# Substitutions in a minibinder against CutA

The target is the bacterial divalent-cation tolerance protein CutA.

Target sequence: MLVVSCTVPSVEVAQAISRVVVMEGLCACVNQIPNVVSYYVYEGEFCEDEELLLLMKTSEQNYQALEARLKELHPYDVPEIIASPITEGSPEYLSWMKSTLK

Starting binder: GEAERRAFIRRAAERLYRLRREPPSKASKRARAELFAELYRYAGPNIEIFLEFLEETRRVKEEMERREQ

Structure prediction before any mutation:
């Protein structure tokens, strides 16, 4: 099981992505964290952006389909999409995730 | 109505095509974010409108590539 994090530039994008990936069974759950400030350099310019962070719970099997769908829905050419393994979790919650995922 | 919806989707797809051809910059990234925010505000919870947008982006790309041949 994976936690996939993805930053998005607006609440409209966050809501659209969350609805689609949950409804399509690509994610068991999505948490939306507002008021994230992102600092980075893009094309030689320093950026300080207010964004939202999505934490998406999914399976290794669904990752490639999730990534592809996120790229379609996201406005950026290179969106931040990174995954971390869930090394431990409550058995009941992990079982629930498996039952809801495609 | 439907004609107005189709016109909106077409204009959004054409704008995305133009934005994707611009050199990468902070301004072009912001313009894409604004376009998608407007699109999703228009579509609301209606995934069909977004799916039509995706199909229209493919159609616009194909039309423009044919003109370049």
């Amino acid at each position: 099981m994976l936690v996939v994090s993805c930053t998005v530039p607006s609440v409209e994008v966050a809501q659209a992505i969350s609805r689609v990936v949950v409804m399509e069974g690509l994610c068991a759950c999505v948490n939306q964290i507002p008021n994230v400030v992102s600092y980075y350099v893009y094309e030689g310019e320093f950026c300080e952006d207010e964004e939202l962070l999505l934490l998406m719970k999914t399976s290794e099997q669904n990752y490639q389909a999730l990534e592809a769908r996120l790229k379609e829905l996201h406005p950026y050419d290179v969106p931040e999409i990174i995954a971390s393994p869930i090394t431990e979790g409550s058995p009941e919650y992990l079982s629930w995730m498996k039952s809801t995922l495609k | 109505g439907e004609a107005e919806r189709r016109a909106f989707i077409r204009r959004a797809a054409e704008r995305l095509y133009r934005l994707r051809r611009e050199p990468p910059s902070k301004a072009s990234k912001r313009a894409r974010a604004e376009l998608f925010a407007e699109l999703y505000r228009y579509a609301g919870p209606n995934i069909e409108i977004f799916l039509e947008f995706l199909e229209e982006t493919r159609r616009v790309k194909e039309e423009m590539e044919r003109r370049e041949q």

Every structure and every change in binding described here is a computed prediction, not a measurement.

## A33M

How does predicted affinity change with A33M?

Result: It falls sharply. In the parent, Ala33 of the binder's second helix rests against the target's Pro9. The mutant cannot be placed reliably on CutA, which suggests that methionine is too long for this spot.

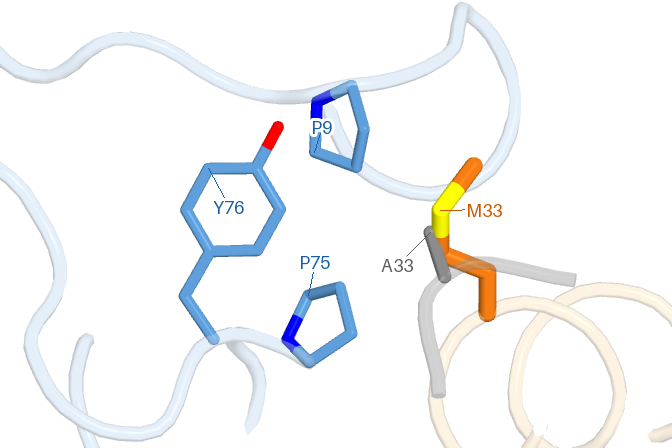
A33M near target Pro9, Pro75 and Tyr76, with the old side chain gray, the new one orange and target residues blue. The close-ups each come from a single predicted structure, whose polar contacts are dashed; the text goes by what most predictions agree on, which may be fewer bonds.

## L51D

Would L51D strengthen the binder's grip?

Result: Yes, the predicted grip is stronger. Leu51, in the third helix, only grazes the target's Arg69. Aspartate forms a salt bridge with it, and this pairing of opposite charges probably explains the gain. The mutant becomes the parent.

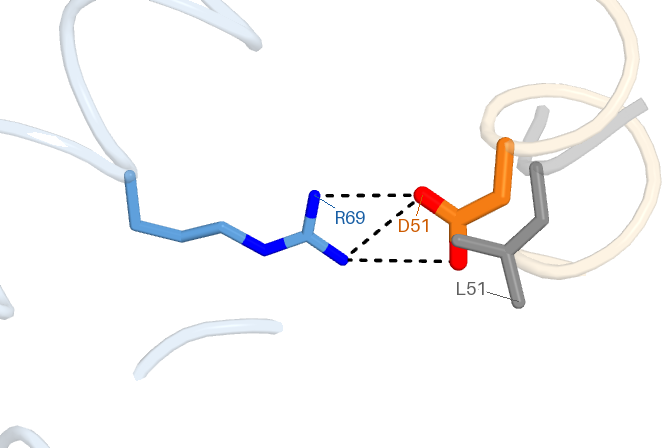
L51D beside target Arg69.

## F36Y, I47P and D51R

Will F36Y, I47P and D51R let the binder engage CutA more strongly?

Result: No, far less strongly in the model. Tyr36 keeps the phenylalanine's packing against target Leu73, His74 and Pro75. In the third helix, however, Pro47 loses isoleucine's contact with target Val20, and Arg51 gives up the bridge to Arg69. Proline can disrupt a helix and arginines repel each other, but the blame cannot be apportioned.

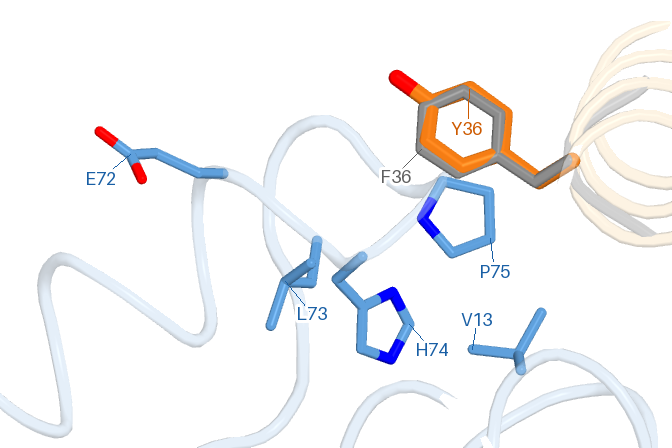
F36Y with target Leu73, His74 and Pro75.

## F50W

What does F50W do to predicted affinity?

Result: It falls. Phe50, in the third helix, lies against target Glu72 and Leu73, whereas tryptophan meets Ala16 and Val20 instead. The bulkier ring seems to gain less on one side than it gives up on the other.

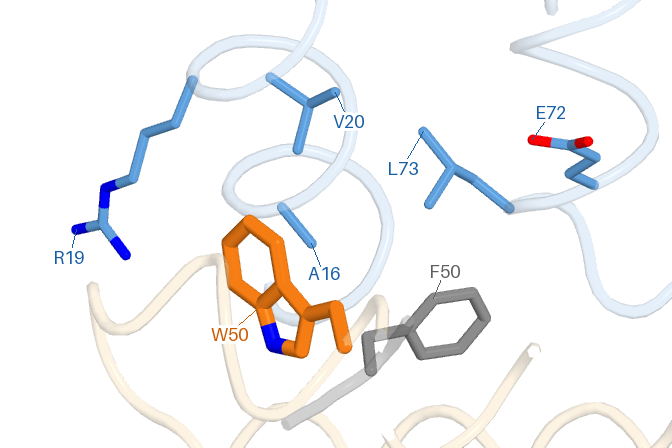
F50W among target Ala16, Val20, Glu72 and Leu73.

## Y40L

Would Y40L tighten the hold on CutA?

Result: No, it weakens predicted binding. The binder's Tyr40, in the second helix, covers target Glu12, Val13 and Ala16 and hydrogen-bonds to the backbone of Leu73. Leucine retains the packing but has no hydroxyl for that bond, a likely reason for the drop. The binder's Phe50 also loses touch with target Glu72.

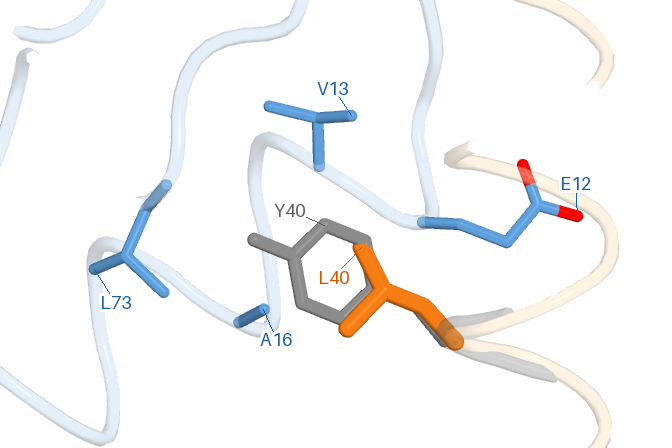
Y40L with target Glu12, Val13, Ala16 and Leu73.

## A37V

Will A37V make the binder engage more strongly?

Result: No, about as strongly, by prediction. Alanine and valine at this second-helix position both lean on target Glu12, so the extra bulk finds no new partner. The parent keeps alanine.

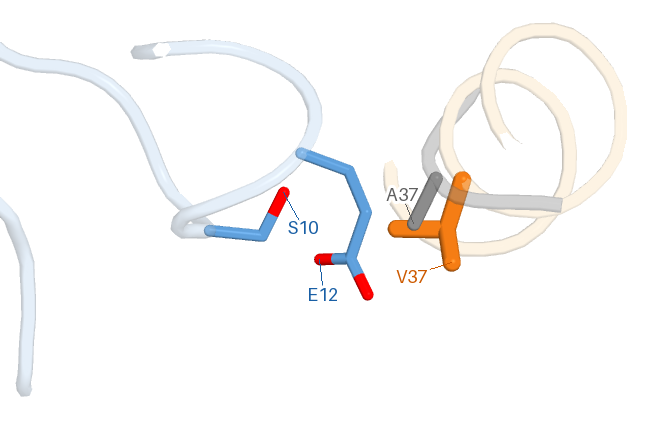
A37V near target Ser10 and Glu12.

## F36M

How does predicted affinity respond to F36M?

Result: It drops. Phe36, in the second helix, spans target Leu73, His74 and Pro75, while methionine holds only Pro75. Both are hydrophobic, so the broad, flat shape of the ring appears to matter.

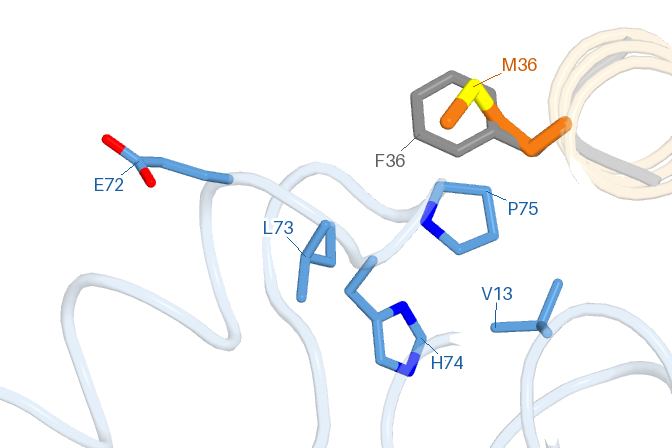
F36M with target Leu73, His74 and Pro75.

## F50Y

Would F50Y strengthen the grip?

Result: Yes, it strengthens predicted binding. Tyrosine leaves target Glu72 and reaches Ala16 and Val20, as tryptophan does, but it also keeps Leu73. Elsewhere, the binder's Gly44 backbone gains a hydrogen bond to target Arg19, Pro45 settles against that arginine, and Arg32 meets target Pro75. The benefit may come from this wider adjustment as well as the ring's own fit. This mutant is the new parent.

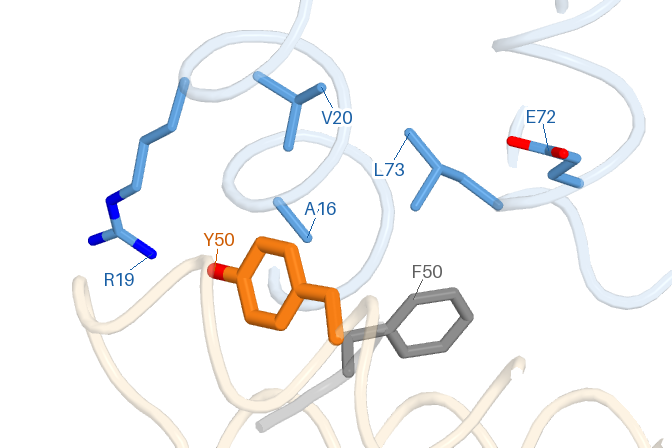
F50Y among target Ala16, Arg19, Val20, Glu72 and Leu73.

## K29L, I47Y and Y50A

Will K29L, I47Y and Y50A give stronger engagement?

Result: No, the modelled engagement is weaker. In the second helix, Leu29 still touches target Tyr42 and Tyr76 but lacks lysine's hydrogen bond to the target's Tyr40. Tyr47 keeps target Val20 and Met23 while losing Arg19, as does the binder's Pro45. Ala50 abandons Ala16 and Val20 and hardly reaches Leu73. A new salt bridge from the binder's Lys26 to target Asp49 evidently does not compensate, though no single substitution can be blamed.

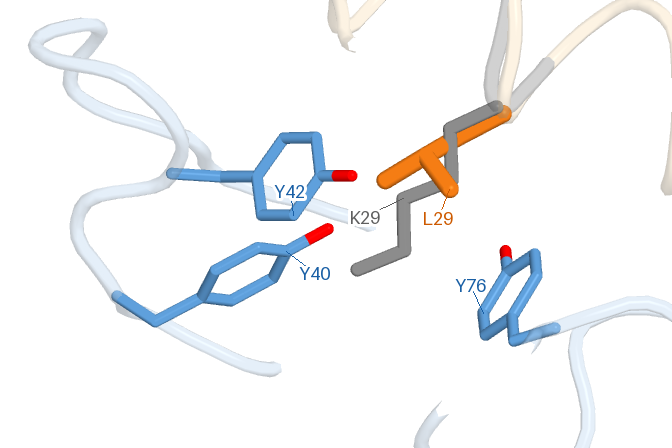
K29L with target Tyr40, Tyr42 and Tyr76.

## A37V, R41E and P45E

What happens to predicted affinity with A37V, R41E and P45E?

Result: It declines. Val37 still touches target Glu12, and the binder's Glu45 replaces proline against Arg19. R41E, in the second helix, turns a salt bridge with Glu12 into a meeting of negative charges. Backbone hydrogen bonds also disappear, between binder Arg32 and target Pro75 and between binder Gly44 and target Arg19. A37V is neutral alone in an earlier parent, so repulsion at position 41 is a plausible cause, but it cannot be separated from P45E.

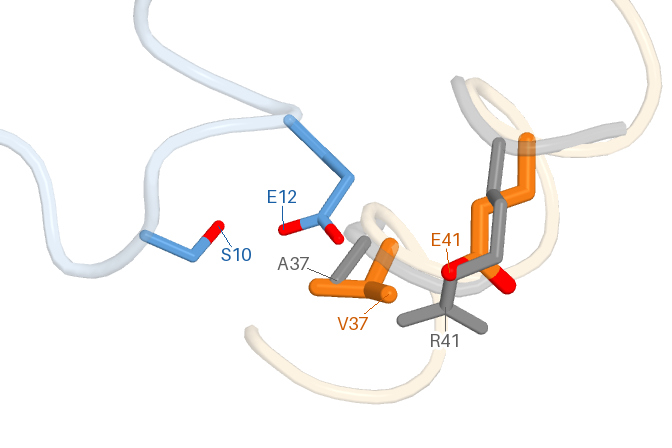
A37V and R41E near target Ser10 and Glu12.

## F36S

Would F36S firm up the grip?

Result: No, predicted binding is much weaker. No dependable bound arrangement emerges for this mutant. Small, polar serine presumably leaves target Leu73, His74 and Pro75 uncovered, in keeping with the milder loss seen with methionine.

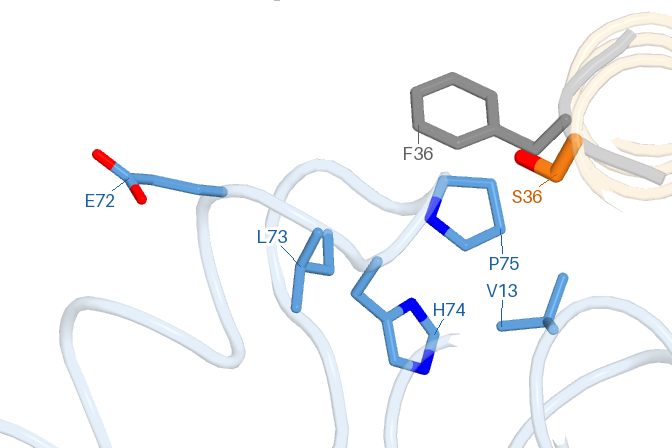
F36S laid onto the parent's pose, near target Leu73, His74 and Pro75.

## A12L, E22M and L39F

Will A12L, E22M and L39F let the binder engage more strongly?

Result: Yes, more strongly in the model. These positions lie in the first helix, the following loop and the second helix, and none touches CutA consistently before or after. The binder's Arg32 even loses its packing against target Pro75, so the contacts do not explain the gain. Larger hydrophobic side chains might steady the binder's own fold, but that is conjecture. All three pass into the parent.

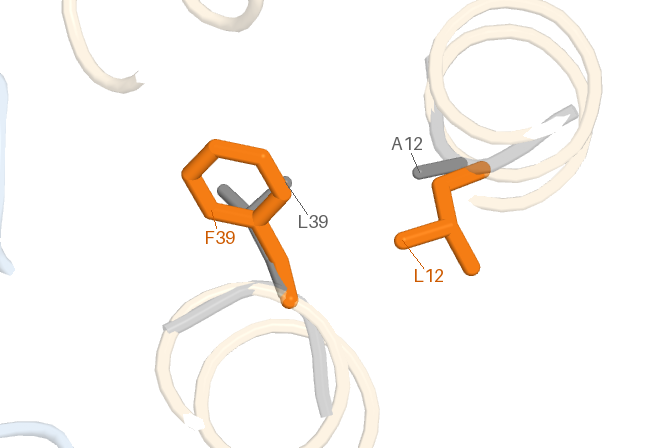
A12L and L39F, with no target residue close enough to draw.

## R41K

How does R41K affect predicted affinity?

Result: It holds steady. Arg41 presses against target Glu12 and forms a salt bridge, whereas lysine scarcely reaches it. The bridge therefore seems dispensable, at least while the charge stays positive. The parent keeps arginine.

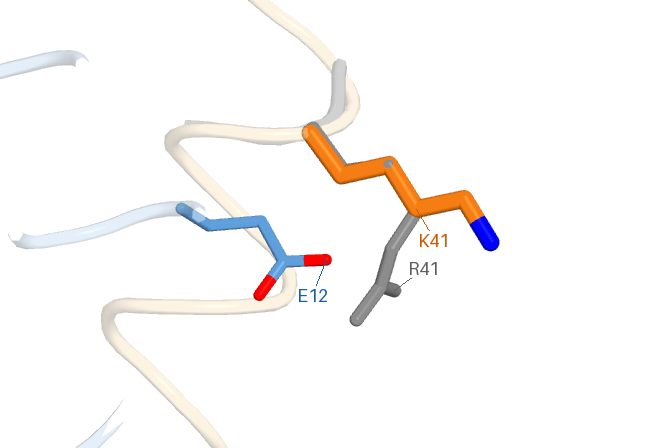
R41K beside target Glu12.

## P45A

Would P45A strengthen the hold?

Result: No, predicted binding stays roughly where it was. In the loop between the second and third helices, alanine touches target Arg19 as proline does, so the ring appears unnecessary for this contact. Proline stays in the parent.

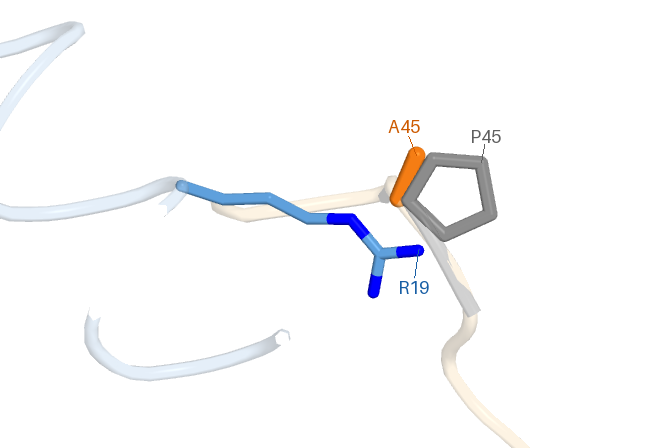
P45A beside target Arg19.

## Y40R

Will Y40R bring stronger engagement?

Result: No, the predicted engagement is far weaker. Replacing the binder's Tyr40 with arginine leaves no trustworthy model of the complex. Although target Glu12 is nearby, a flexible, charged chain is probably a poor substitute for a ring that covers Val13 and Ala16 and bonds to the Leu73 backbone.

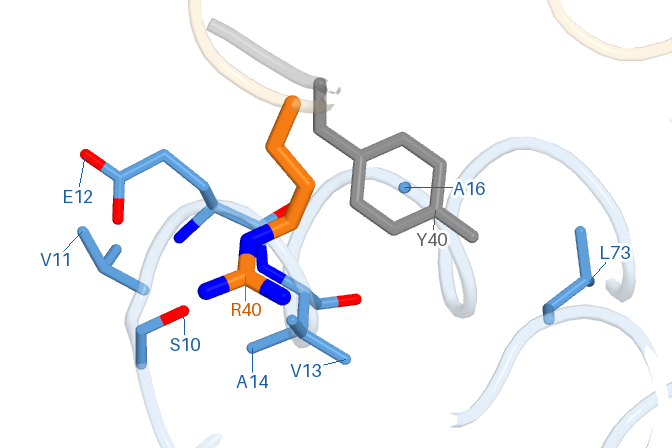
Y40R laid onto the parent's pose, near target Glu12, Val13, Ala16 and Leu73.

## P24Y, A33I and P45G

How does predicted affinity change with P24Y, A33I and P45G?

Result: It falls steeply. Loop position 24 trades target Glu43 for Tyr42, Ile33 touches Tyr76 as well as Pro9, and Gly45 all but leaves Arg19. The binder's Lys26 and Lys29 gain salt bridges to target Glu45 and Asp49, respectively, but lose their packing against Cys47 and Tyr42. The bond from binder Gly44 to Arg19 also goes. Crowding at position 33 would fit the A33M result, although either loop substitution could contribute.

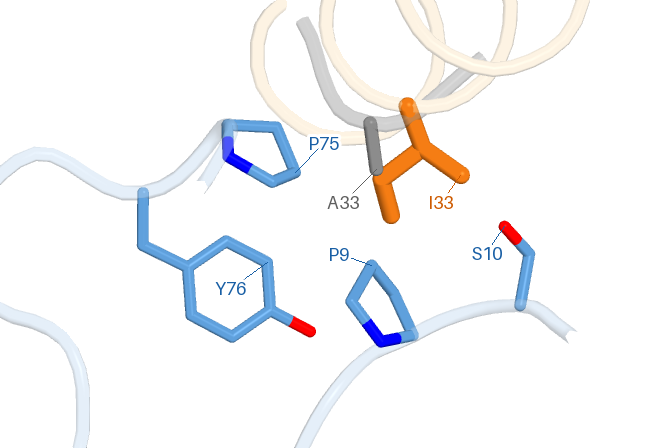
A33I with target Pro9, Ser10, Pro75 and Tyr76.

## L54V

Would L54V improve the grip?

Result: No, predicted binding is about the same. Leucine and valine at this third-helix position both touch target Glu72, so the shorter side chain seems sufficient. The parent keeps leucine.

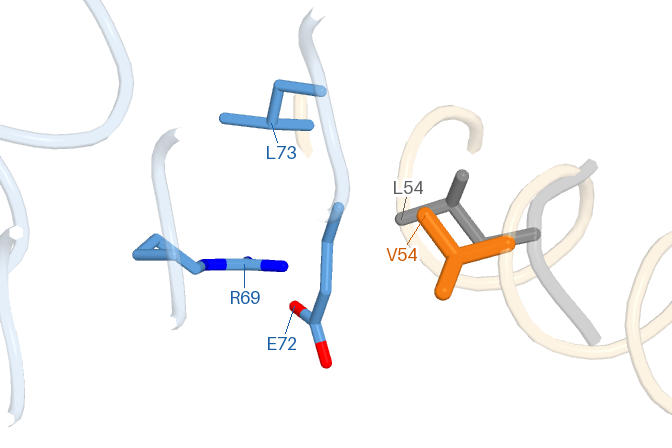
L54V near target Arg69, Glu72 and Leu73.

## The best design

The best design carries A12L, E22M, L39F, F50Y and L51D. It is predicted to bind far better than the starting binder, with a confidently modelled interface.

Final sequence: GEAERRAFIRRLAERLYRLRRMPPSKASKRARAELFAEFYRYAGPNIEIYDEFLEETRRVKEEMERREQ

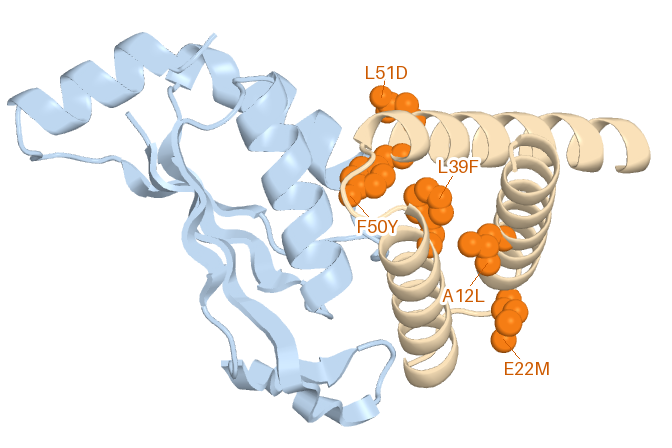
The final complex, with CutA pale blue, the binder pale orange and side chains that differ from the start as orange spheres.

## What CutA wants from a binder

In the second helix, the predictions favor Phe36 over target Leu73, His74 and Pro75, Tyr40 to combine packing with a bond to the Leu73 backbone, and a small alanine at 33 against Pro9. Further along the interface, binder Lys26 meets target Glu45 and Cys47, Lys29 meets target Tyr40, Tyr42 and Tyr76, and Arg32 pairs with Asp77, though none is tested alone.

In the third helix, they favor tyrosine at 50 and aspartate at 51, alongside Ile47 against target Arg19, Val20 and Met23. In the final model, Tyr50 covers target Ala16 and Val20 and hydrogen-bonds to Arg19, no longer packing against Leu73. Asp51 keeps its bridge to Arg69 despite the like charge of target Glu24 nearby.

Binder positions 37, 41, 45 and 54 tolerate the modest single substitutions tried, and changes away from the interface can help. The predictions argue against bulk at 33, removing the ring at 36 or 40, and tryptophan at 50. More tentatively, since the evidence comes from combined substitutions, they discourage proline at 47 and like charges facing target Glu12 or Arg69.